Researcher: The target is a YabP/YqfC family sporulation protein from Hominifimenecus microfluidus: MERNMQEWRCREELLLMEAPVVTLTGQYQMRIENYRFLRSLRENEIQVQGKRCRLTIAGECLMVNYYTGEAMKISGRICSLHYQEV

The starting binder is an antibody Fv, with heavy (HC) and light (LC) chains each numbered sequentially: VH: QVQLVQSGAEVKKPGASVKVSCKASGYRFTWYVINWVRQAPGQGLEWMGWIFSLAGKTNYAQKVQGRVTMTADTSTSTAYMDLRSLRSDDTAVYYCARNNEPYVENIKFYMGVWGQGTTVTVSS VL: DIVMTQTPLSLSVTPGQPASISCKSSQSLLNSEGITVLYWYLQKPGQPPQLLIYEVSNRFSGVPDRFSGSGSGTDFTLKISRVEAEDVGIYYCMQSLDKPLTFGQGTKVEIK

Predicted structure:
């Protein structure tokens, strides 16, 4: 009974350690942490490479306000975020 | 309108350094790679390297590795190519050229917009 | 380094006649994304190079349709169906599969 809950908690901790962290402020600003690198830049689409995933941010007038080794900030009209296991 | 405007001609002695500037306008400067390409008199085109200013990422041709530094000032949208320990065979026209498309990791490196060129003459 | 070999190195053409330039690479230019990364540039007298053809066969914006590119693997061709006076200059092929990016030696096209 308790074994399945403990396995879930261990799995959750591993996923959190490896997963990008995305914070949205409305639909106009996004902060991304725990990524590997910026994969591609287009005016309507930004791709971010994580350890086990690729994030695709679609929108209009997208800008990268900063991009450091720790975090990036994207602004514009953000329409969708797609998570793809890779 | 996308433009790349380079600094003026330079005359240098062997052993000196030169820093060529490339002022960009009309686009999101940090989104595109800037390449540097040179052409010795009467010769073909030689790629020297590129810079992606958003990430501070550079790649240099092995032939100039150790003598070249490519930098950018994002506040002025200006790329720089600094070539040190000049030799007479560094005499060339130096071009900056922007990739045609926004940055994509490890693909689509080709140049759609070119600066006017900067003549660097190295003579003893 | 990937070697790009152009033939001929010089070409003298009567206006209105076709021209053909060959470019051979020392290895296949097909990348892992399925794109053949072969490009053609024209350098007119006294000017910087300008992009003509990207990814083998696609004309860049503003390039007349008398220019066409073809080829695959290691063998590529640029054709000008009817050479005009404004087409005079040096034509270069370029690969961007691997660094350093490399150009062919150039083909000088002139009007007789």
């Amino acid at each position: 009974m308790e074994r399945n809950m403990q396995e879930w908690r261990c799995r959750e901790e591993l996923l959190l350690m490896e997963a990008p962290v995305v914070t949205l402020t409305g639909q106009y600003q996004m902060r991304i942490e725990n990524y590997r690198f910026l994969r591609s830049l287009r005016e309507n689409e930004i791709q971010v490479q994580g350890k086990r995933c690729r994030l695709t941010i679609a929108g209009e007038c997208l800008m990268v306000n900063y991009y450091t080794g720790e975090a990036m900030k994207i602004s514009g009209r953000i329409c969708s975020l797609h998570y793809q296991e890779v | 309108q996308v433009q790349l405007v380079q600094s003026g001609a330079e005359v240098k002695k062997p052993g000196a350094s030169v820093k060529v500037s490339c002022k960009a306008s009309g686009y999101r400067f940090t989104w595109y790679v800037i390449n540097w390409v040179r052409q010795a008199p009467g010769q073909g085109l030689e790629w020297m390297g590129w810079i992606f200013s958003l990430a501070g990422k550079t790649n240099y041709a092995q032939k100039v590795q150790g003598r070249v530094t490519m930098t950018a000032d994002t506040s002025t949208s200006t790329a720089y190519m600094d070539l040190r320990s000049l030799r007479s065979d560094d005499t060339a026209v130096y071009y900056c050229a922007r990739n045609n498309e926004p940055y994509v990791e490890n693909i689509k490196f080709y140049m759609g917009v070119w600066g006017q060129g900067t003549t660097v003459t190295v003579s003893s | 380094d990937i070697v790009m070999t152009q033939t001929p190195l010089s070409l003298s053409v009567t206006p209105g006649q076709p021209a053909s330039i060959s470019c051979k690479s020392s290895q296949s230019l097909l990348n892992s994304e399925g794109i053949t990364v072969l490009y053609w540039y024209l350098q007119k007298p006294g000017q910087p190079p300008q992009l003509l053809i990207y990814e083998v066969s696609n004309r860049f914006s503003g390039v007349p349709d008398r220019f066409s590119g073809s080829g695959s693997g290691t063998d590529f061709t640029l054709k000008i169906s009817r050479v005009e006076a404004e087409d005079v200059g040096i034509y270069y092929c370029m690969q961007s599969l691997d660094k350093p990016l490399t150009f062919g030696q150039g083909t000088k096209v002139e009007i007789k």

Where does it sit?

Modeller: On target strand residues Phe37 to Arg42, Met63, Val64 and Tyr67, plus loop residues Glu43 and Leu62. HC CDR-H3 makes backbone hydrogen bonds with target Arg39 and Leu41, CDR-H1 and CDR-H2 cover the neighbouring hydrophobic surface, and LC Glu33 forms a salt bridge with target Arg39. Every structure and outcome here is a prediction, with no affinity measurement behind it.

Researcher: What happens with HC W31F in CDR-H1 and P102Q in CDR-H3?

Modeller: The modelled interface improves, and this becomes the baseline. Phe31 keeps tryptophan's contacts with target Leu41, Arg42, Glu43 and Met63, giving up Leu62. Gln102 lies against target Arg42, whereas proline touched Leu41. HC Phe52 gains target Leu38, and HC Lys108 no longer sits near the like-charged Arg42. Less repulsion may help, but neither change can be credited alone.

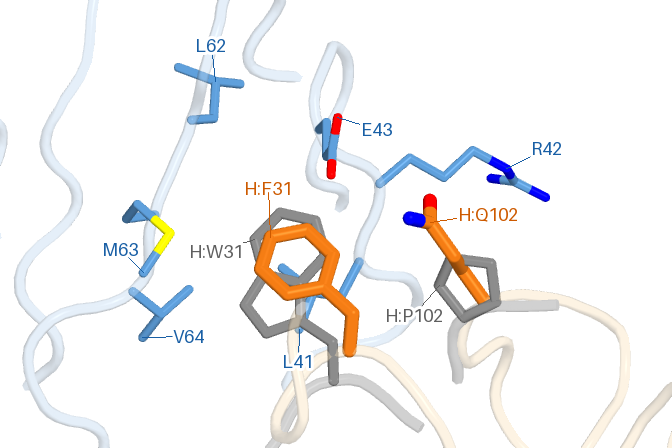
HC W31F and P102Q near target Leu41, Arg42, Glu43 and Met63, with old side chains gray, new ones orange and target residues blue. The close-ups each come from a single predicted structure, whose polar contacts are dashed; the description keeps to bonds found in a majority of the models.

Researcher: And HC L54I with A55I, in CDR-H2?

Modeller: The design performs about the same in silico, so the baseline stays. Ile54 keeps target Val64 but loses Tyr67, while Ile55 holds Tyr67 and adds Leu38. HC Arg28 loses its hydrogen bond to the target Leu62 backbone. Gains and losses seem to cancel.

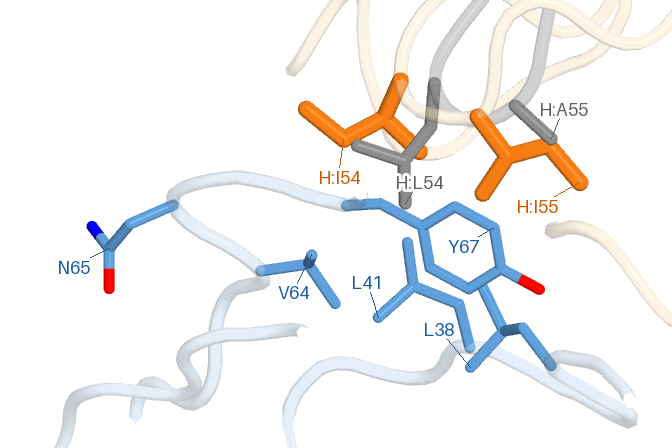
HC L54I and A55I beside target Leu38, Val64 and Tyr67.

Researcher: What about HC Y103R and E105R, in CDR-H3?

Modeller: The modelled interface deteriorates sharply, leaving no reliable placement. In the baseline, these positions bond backbone to backbone with target Leu41 and Arg39, and Glu105 also rests against Phe37 and Arg39. Arginines could supply the same backbone, but their charge may be unwelcome near target Arg39 and Arg42.

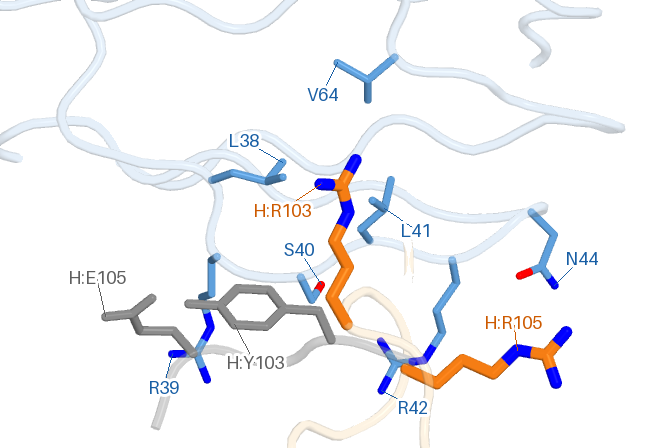
HC Y103R and E105R laid onto the earlier pose, near target Arg39, Leu41 and Arg42.

Researcher: Suppose the changes are HC L54M and Y103T.

Modeller: That pair underperforms badly in silico, and its position is uncertain. Flexible methionine replaces the leucine against target Val64 and Tyr67, and small, branched threonine replaces the aromatic residue bonded to the Leu41 backbone. Either could be responsible.

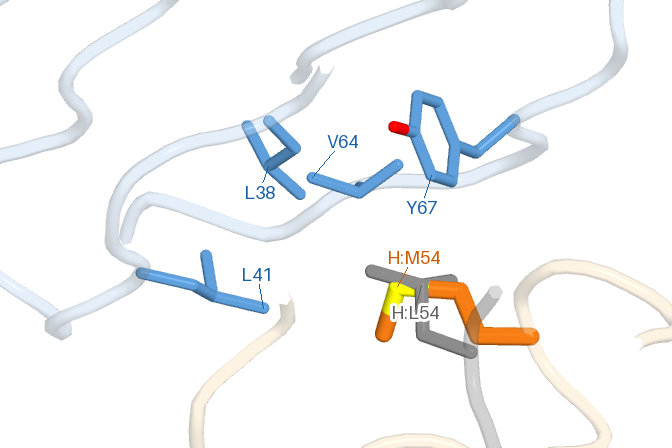
HC L54M among target Leu38, Leu41, Val64 and Tyr67.

Researcher: How do HC A55P and Y103F fare?

Modeller: The modelled interface deteriorates severely, with no trustworthy arrangement. Ala55 touches target Tyr67 in the baseline, and proline there removes a backbone NH and may distort CDR-H2. Y103F removes only a hydroxyl, so proline is the likelier suspect, though this round cannot separate them.

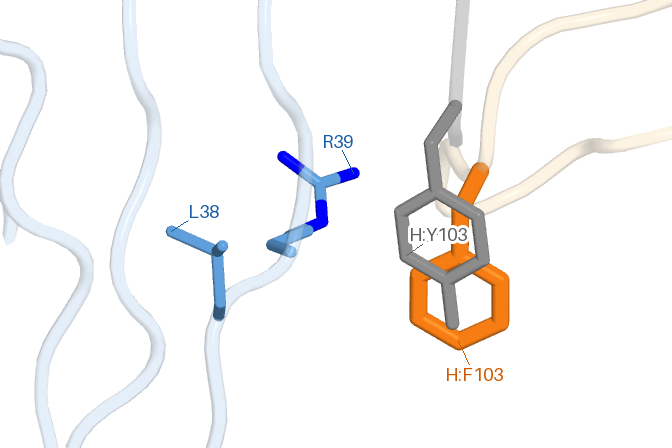
HC Y103F near target Leu38 and Arg39.

Researcher: What do HC R28Q and F31Y do in CDR-H1?

Modeller: They underperform by a wide margin in silico, and the antibody has no dependable pose. Baseline Arg28 forms a salt bridge with target Glu43, touches Met63 and bonds to the Leu62 backbone. Glutamine lacks that charge, while Tyr31 adds a hydroxyl to a ring lying against target Leu41 and Met63. Both could be costly.

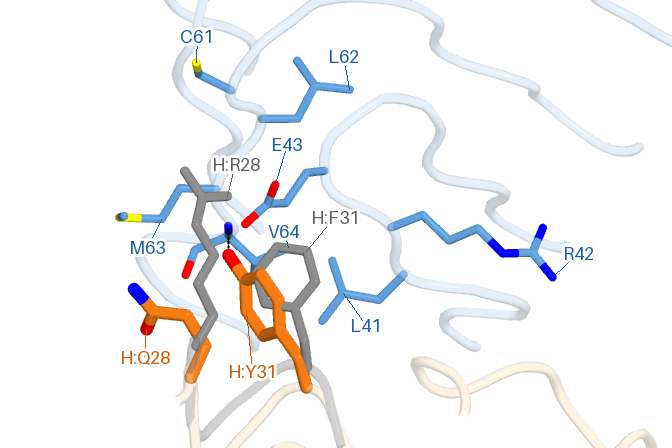
HC F31Y and R28Q near target Leu41, Glu43, Leu62 and Met63.

Researcher: And HC F31W, Y103F and E105R together?

Modeller: The modelled interface deteriorates greatly, and the docking becomes uncertain. Trp31 was accommodated at the start, and Phe103 retains an aromatic ring. I suspect Arg105, which puts positive charge where glutamate lay against target Arg39, but it is not isolated.

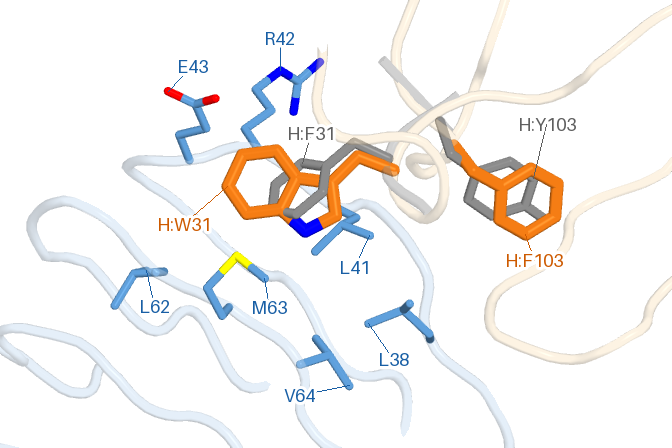
HC F31W and Y103F laid onto the earlier pose, near target Leu38, Leu41, Arg42 and Met63.

Researcher: What about HC L54F alone?

Modeller: It underperforms the baseline in silico. The ring keeps target Val64 and Tyr67 and adds Leu38 and Leu41, and HC Val104 gains Arg42. However, HC Phe52 loses target Leu38, HC Ala55 loses Tyr67, and HC Arg28 loses its bond to Leu62. The larger side chain apparently gains contacts at its neighbours' expense.

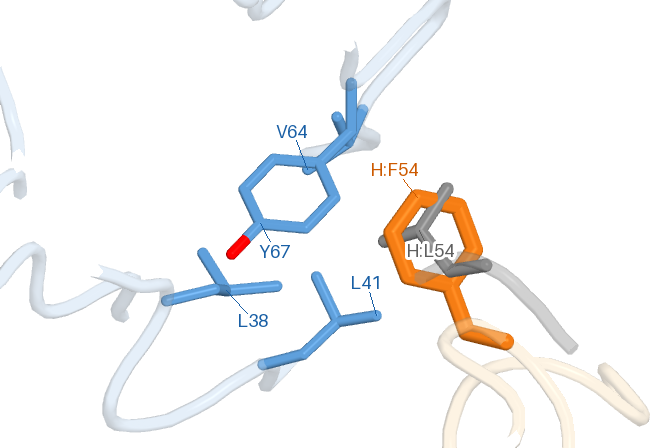
HC L54F among target Leu38, Leu41, Val64 and Tyr67.

Researcher: How does HC R28E with F31Y turn out?

Modeller: The modelled interface deteriorates drastically, and no placement is convincing. Glutamate replaces the salt-bridge partner of target Glu43 with a like charge, which plausibly repels it. Tyr31 is also present again, so the blame remains unassigned.

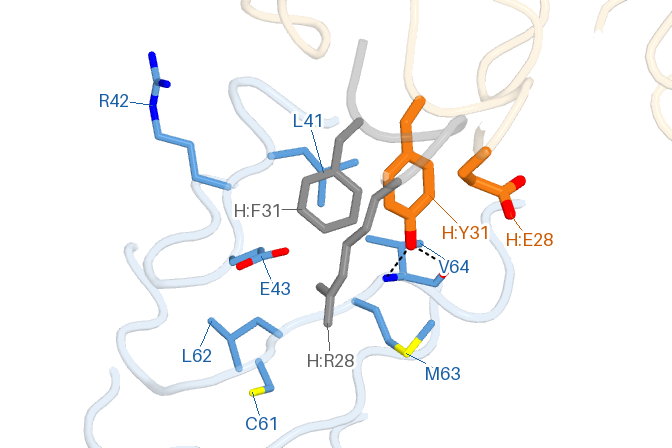
HC F31Y and R28E near target Leu41, Glu43, Leu62 and Met63.

Researcher: And HC T30I, in CDR-H1?

Modeller: It outperforms in silico and becomes the baseline. Threonine only grazed target Leu41, whereas isoleucine settles against Leu41 and Met63. HC Gln102 also gains a hydrogen bond to target Glu43. This single change earns the credit, probably because a larger nonpolar side chain suits that hydrophobic patch.

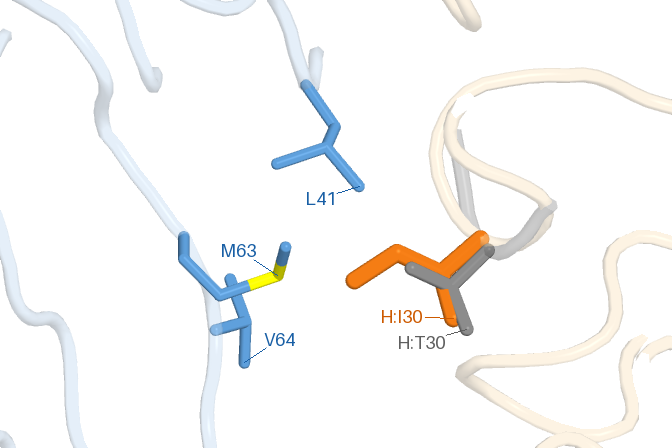
HC T30I beside target Leu41, Met63 and Val64.

Researcher: What follows from HC R28K, with V104S and E105L in CDR-H3?

Modeller: The modelled interface improves, and all three carry forward. Lys28 keeps the salt bridge with target Glu43 but drops Met63 and the Leu62 bond. Ser104 touches target Ser40, as valine did. Leu105 retains both its contact and backbone bond with target Arg39, though Phe37 slips away in this model. These contacts don't explain the gain, but they show that position 105 need not be acidic.

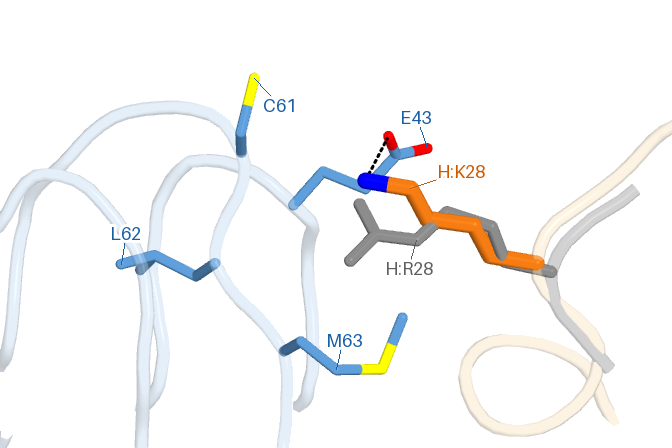
HC R28K near target Glu43, Leu62 and Met63.

Researcher: What about HC Y103F with F109I, also in CDR-H3?

Modeller: The pair outperforms in silico, giving a new baseline. Phe103 keeps the backbone bond with target Leu41 and now rests against Ser40. Position 109 makes no consistent target contact before or after, so any effect there is probably indirect. The credit cannot be divided, but Phe103 is tolerated here, which points toward its companions in the earlier setbacks.

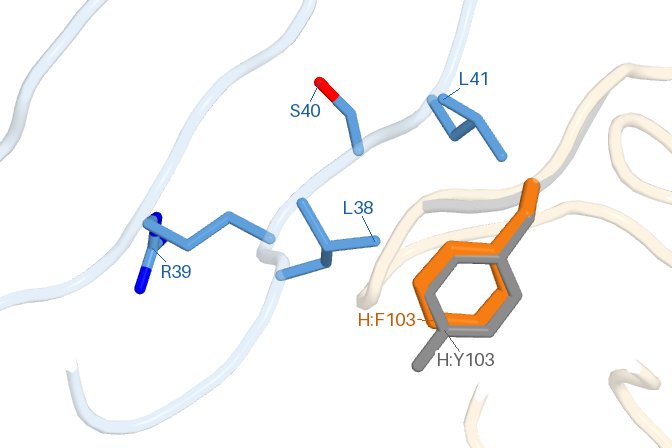
HC Y103F beside target Arg39, Ser40 and Leu41.

Researcher: And HC K28R, I30K and L105E?

Modeller: The modelled interface deteriorates steeply. Arg28 keeps the salt bridge with target Glu43, and Glu105 matches baseline Leu105, which by now touches Phe37 as well as Arg39. Lys30 bonds to the target Val64 backbone but surrenders isoleucine's packing with Leu41, Met63 and Val64. HC Gln102 loses its bonds to target Glu43, and HC Phe103 trades Ser40 contact for a backbone hydrogen bond to Arg42. Since Arg28 and Glu105 featured in earlier baselines, lysine on the hydrophobic patch is the likeliest cause.

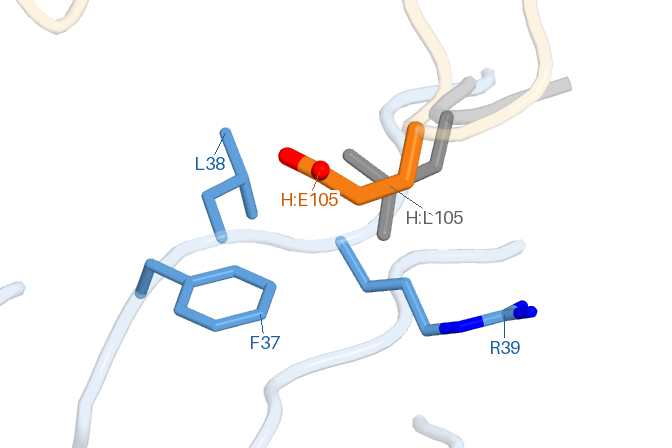
HC L105E beside target Phe37, Leu38 and Arg39.

Researcher: What do HC F31Y and Y32N in CDR-H1 do alongside Q102E?

Modeller: They underperform heavily in silico, leaving the pose unresolved. Baseline Tyr32 only brushes target Glu43, but Gln102 hydrogen-bonds to that residue, including its backbone, and glutamate would bring a like charge there. Tyr31 again accompanies a large setback, though never by itself.

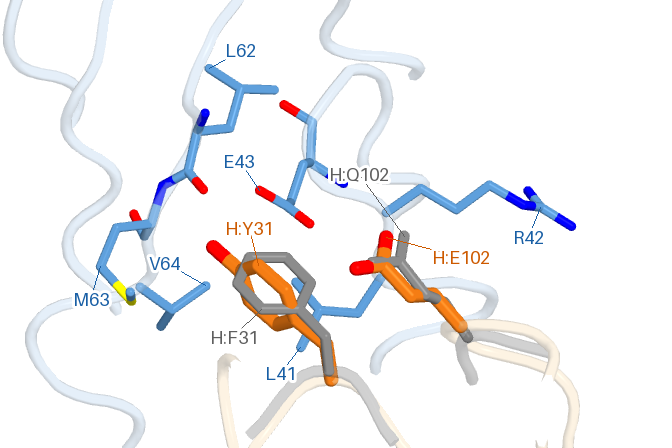
HC F31Y and Q102E laid onto the earlier pose, near target Leu41, Arg42, Glu43 and Met63.

Researcher: How about HC Y32F, L54V and L105R?

Modeller: The modelled interface deteriorates a great deal, with no credible placement. Phe32 removes a hydroxyl at the interface's margin, and the shorter Val54 may not reach target Tyr67. Arg105 again brings positive charge toward target Arg39, a plausible but unproven cause.

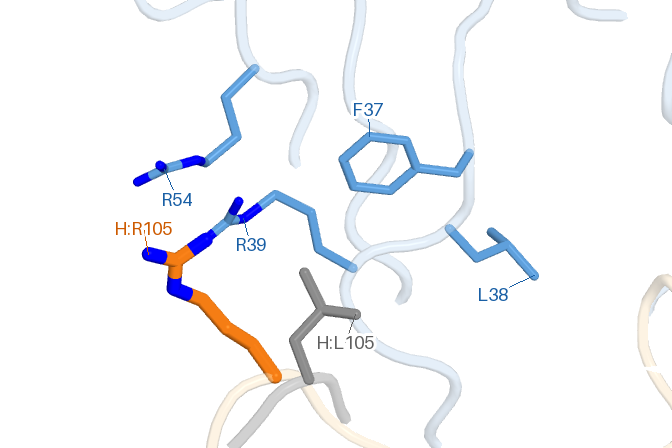
HC L105R laid onto the earlier pose, near target Phe37 and Arg39.

Researcher: Which design comes out best overall?

Modeller: The one carrying HC R28K, T30I, W31F, P102Q, Y103F, V104S, E105L and F109I, with the LC unchanged. It far outperforms the start in silico, and its interface is confidently predicted: VH: QVQLVQSGAEVKKPGASVKVSCKASGYKFIFYVINWVRQAPGQGLEWMGWIFSLAGKTNYAQKVQGRVTMTADTSTSTAYMDLRSLRSDDTAVYYCARNNEQFSLNIKIYMGVWGQGTTVTVSS VL: DIVMTQTPLSLSVTPGQPASISCKSSQSLLNSEGITVLYWYLQKPGQPPQLLIYEVSNRFSGVPDRFSGSGSGTDFTLKISRVEAEDVGIYYCMQSLDKPLTFGQGTKVEIK

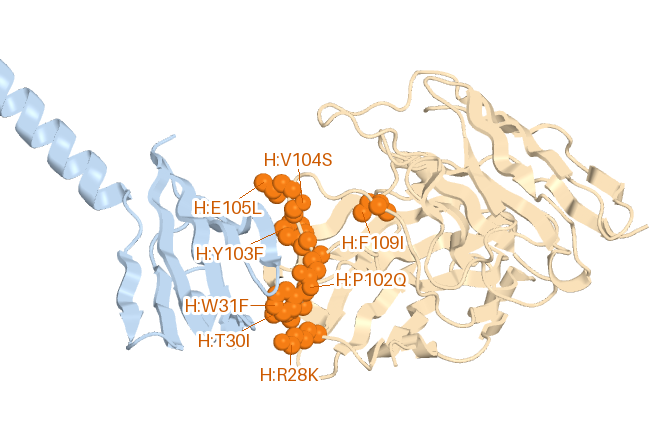
The final complex, with the target pale blue, the binder pale orange and side chains differing from the start as orange spheres.

Researcher: So what does this target want from a binder?

Modeller: The predictions favor nonpolar cover for target Leu41, Met63 and Val64, supplied by HC Ile30 and Phe31. HC Phe52, Leu54 and Ala55 extend that cover to target Leu38 and Tyr67. Around target Glu43, they favor a positive residue at HC 28 and a neutral hydrogen-bonding glutamine at HC 102. CDR-H3 should keep its backbone bonds to target Leu41 and Arg39, with an aromatic residue at HC 103, serine or valine at 104, and leucine or glutamate at 105.

They disfavor the bulk of phenylalanine at HC 54. On evidence from combined changes only, they also argue against arginine at HC 105, lysine at 30, tyrosine at 31, proline at 55, nonaromatic residues at 103, and glutamate facing target Glu43.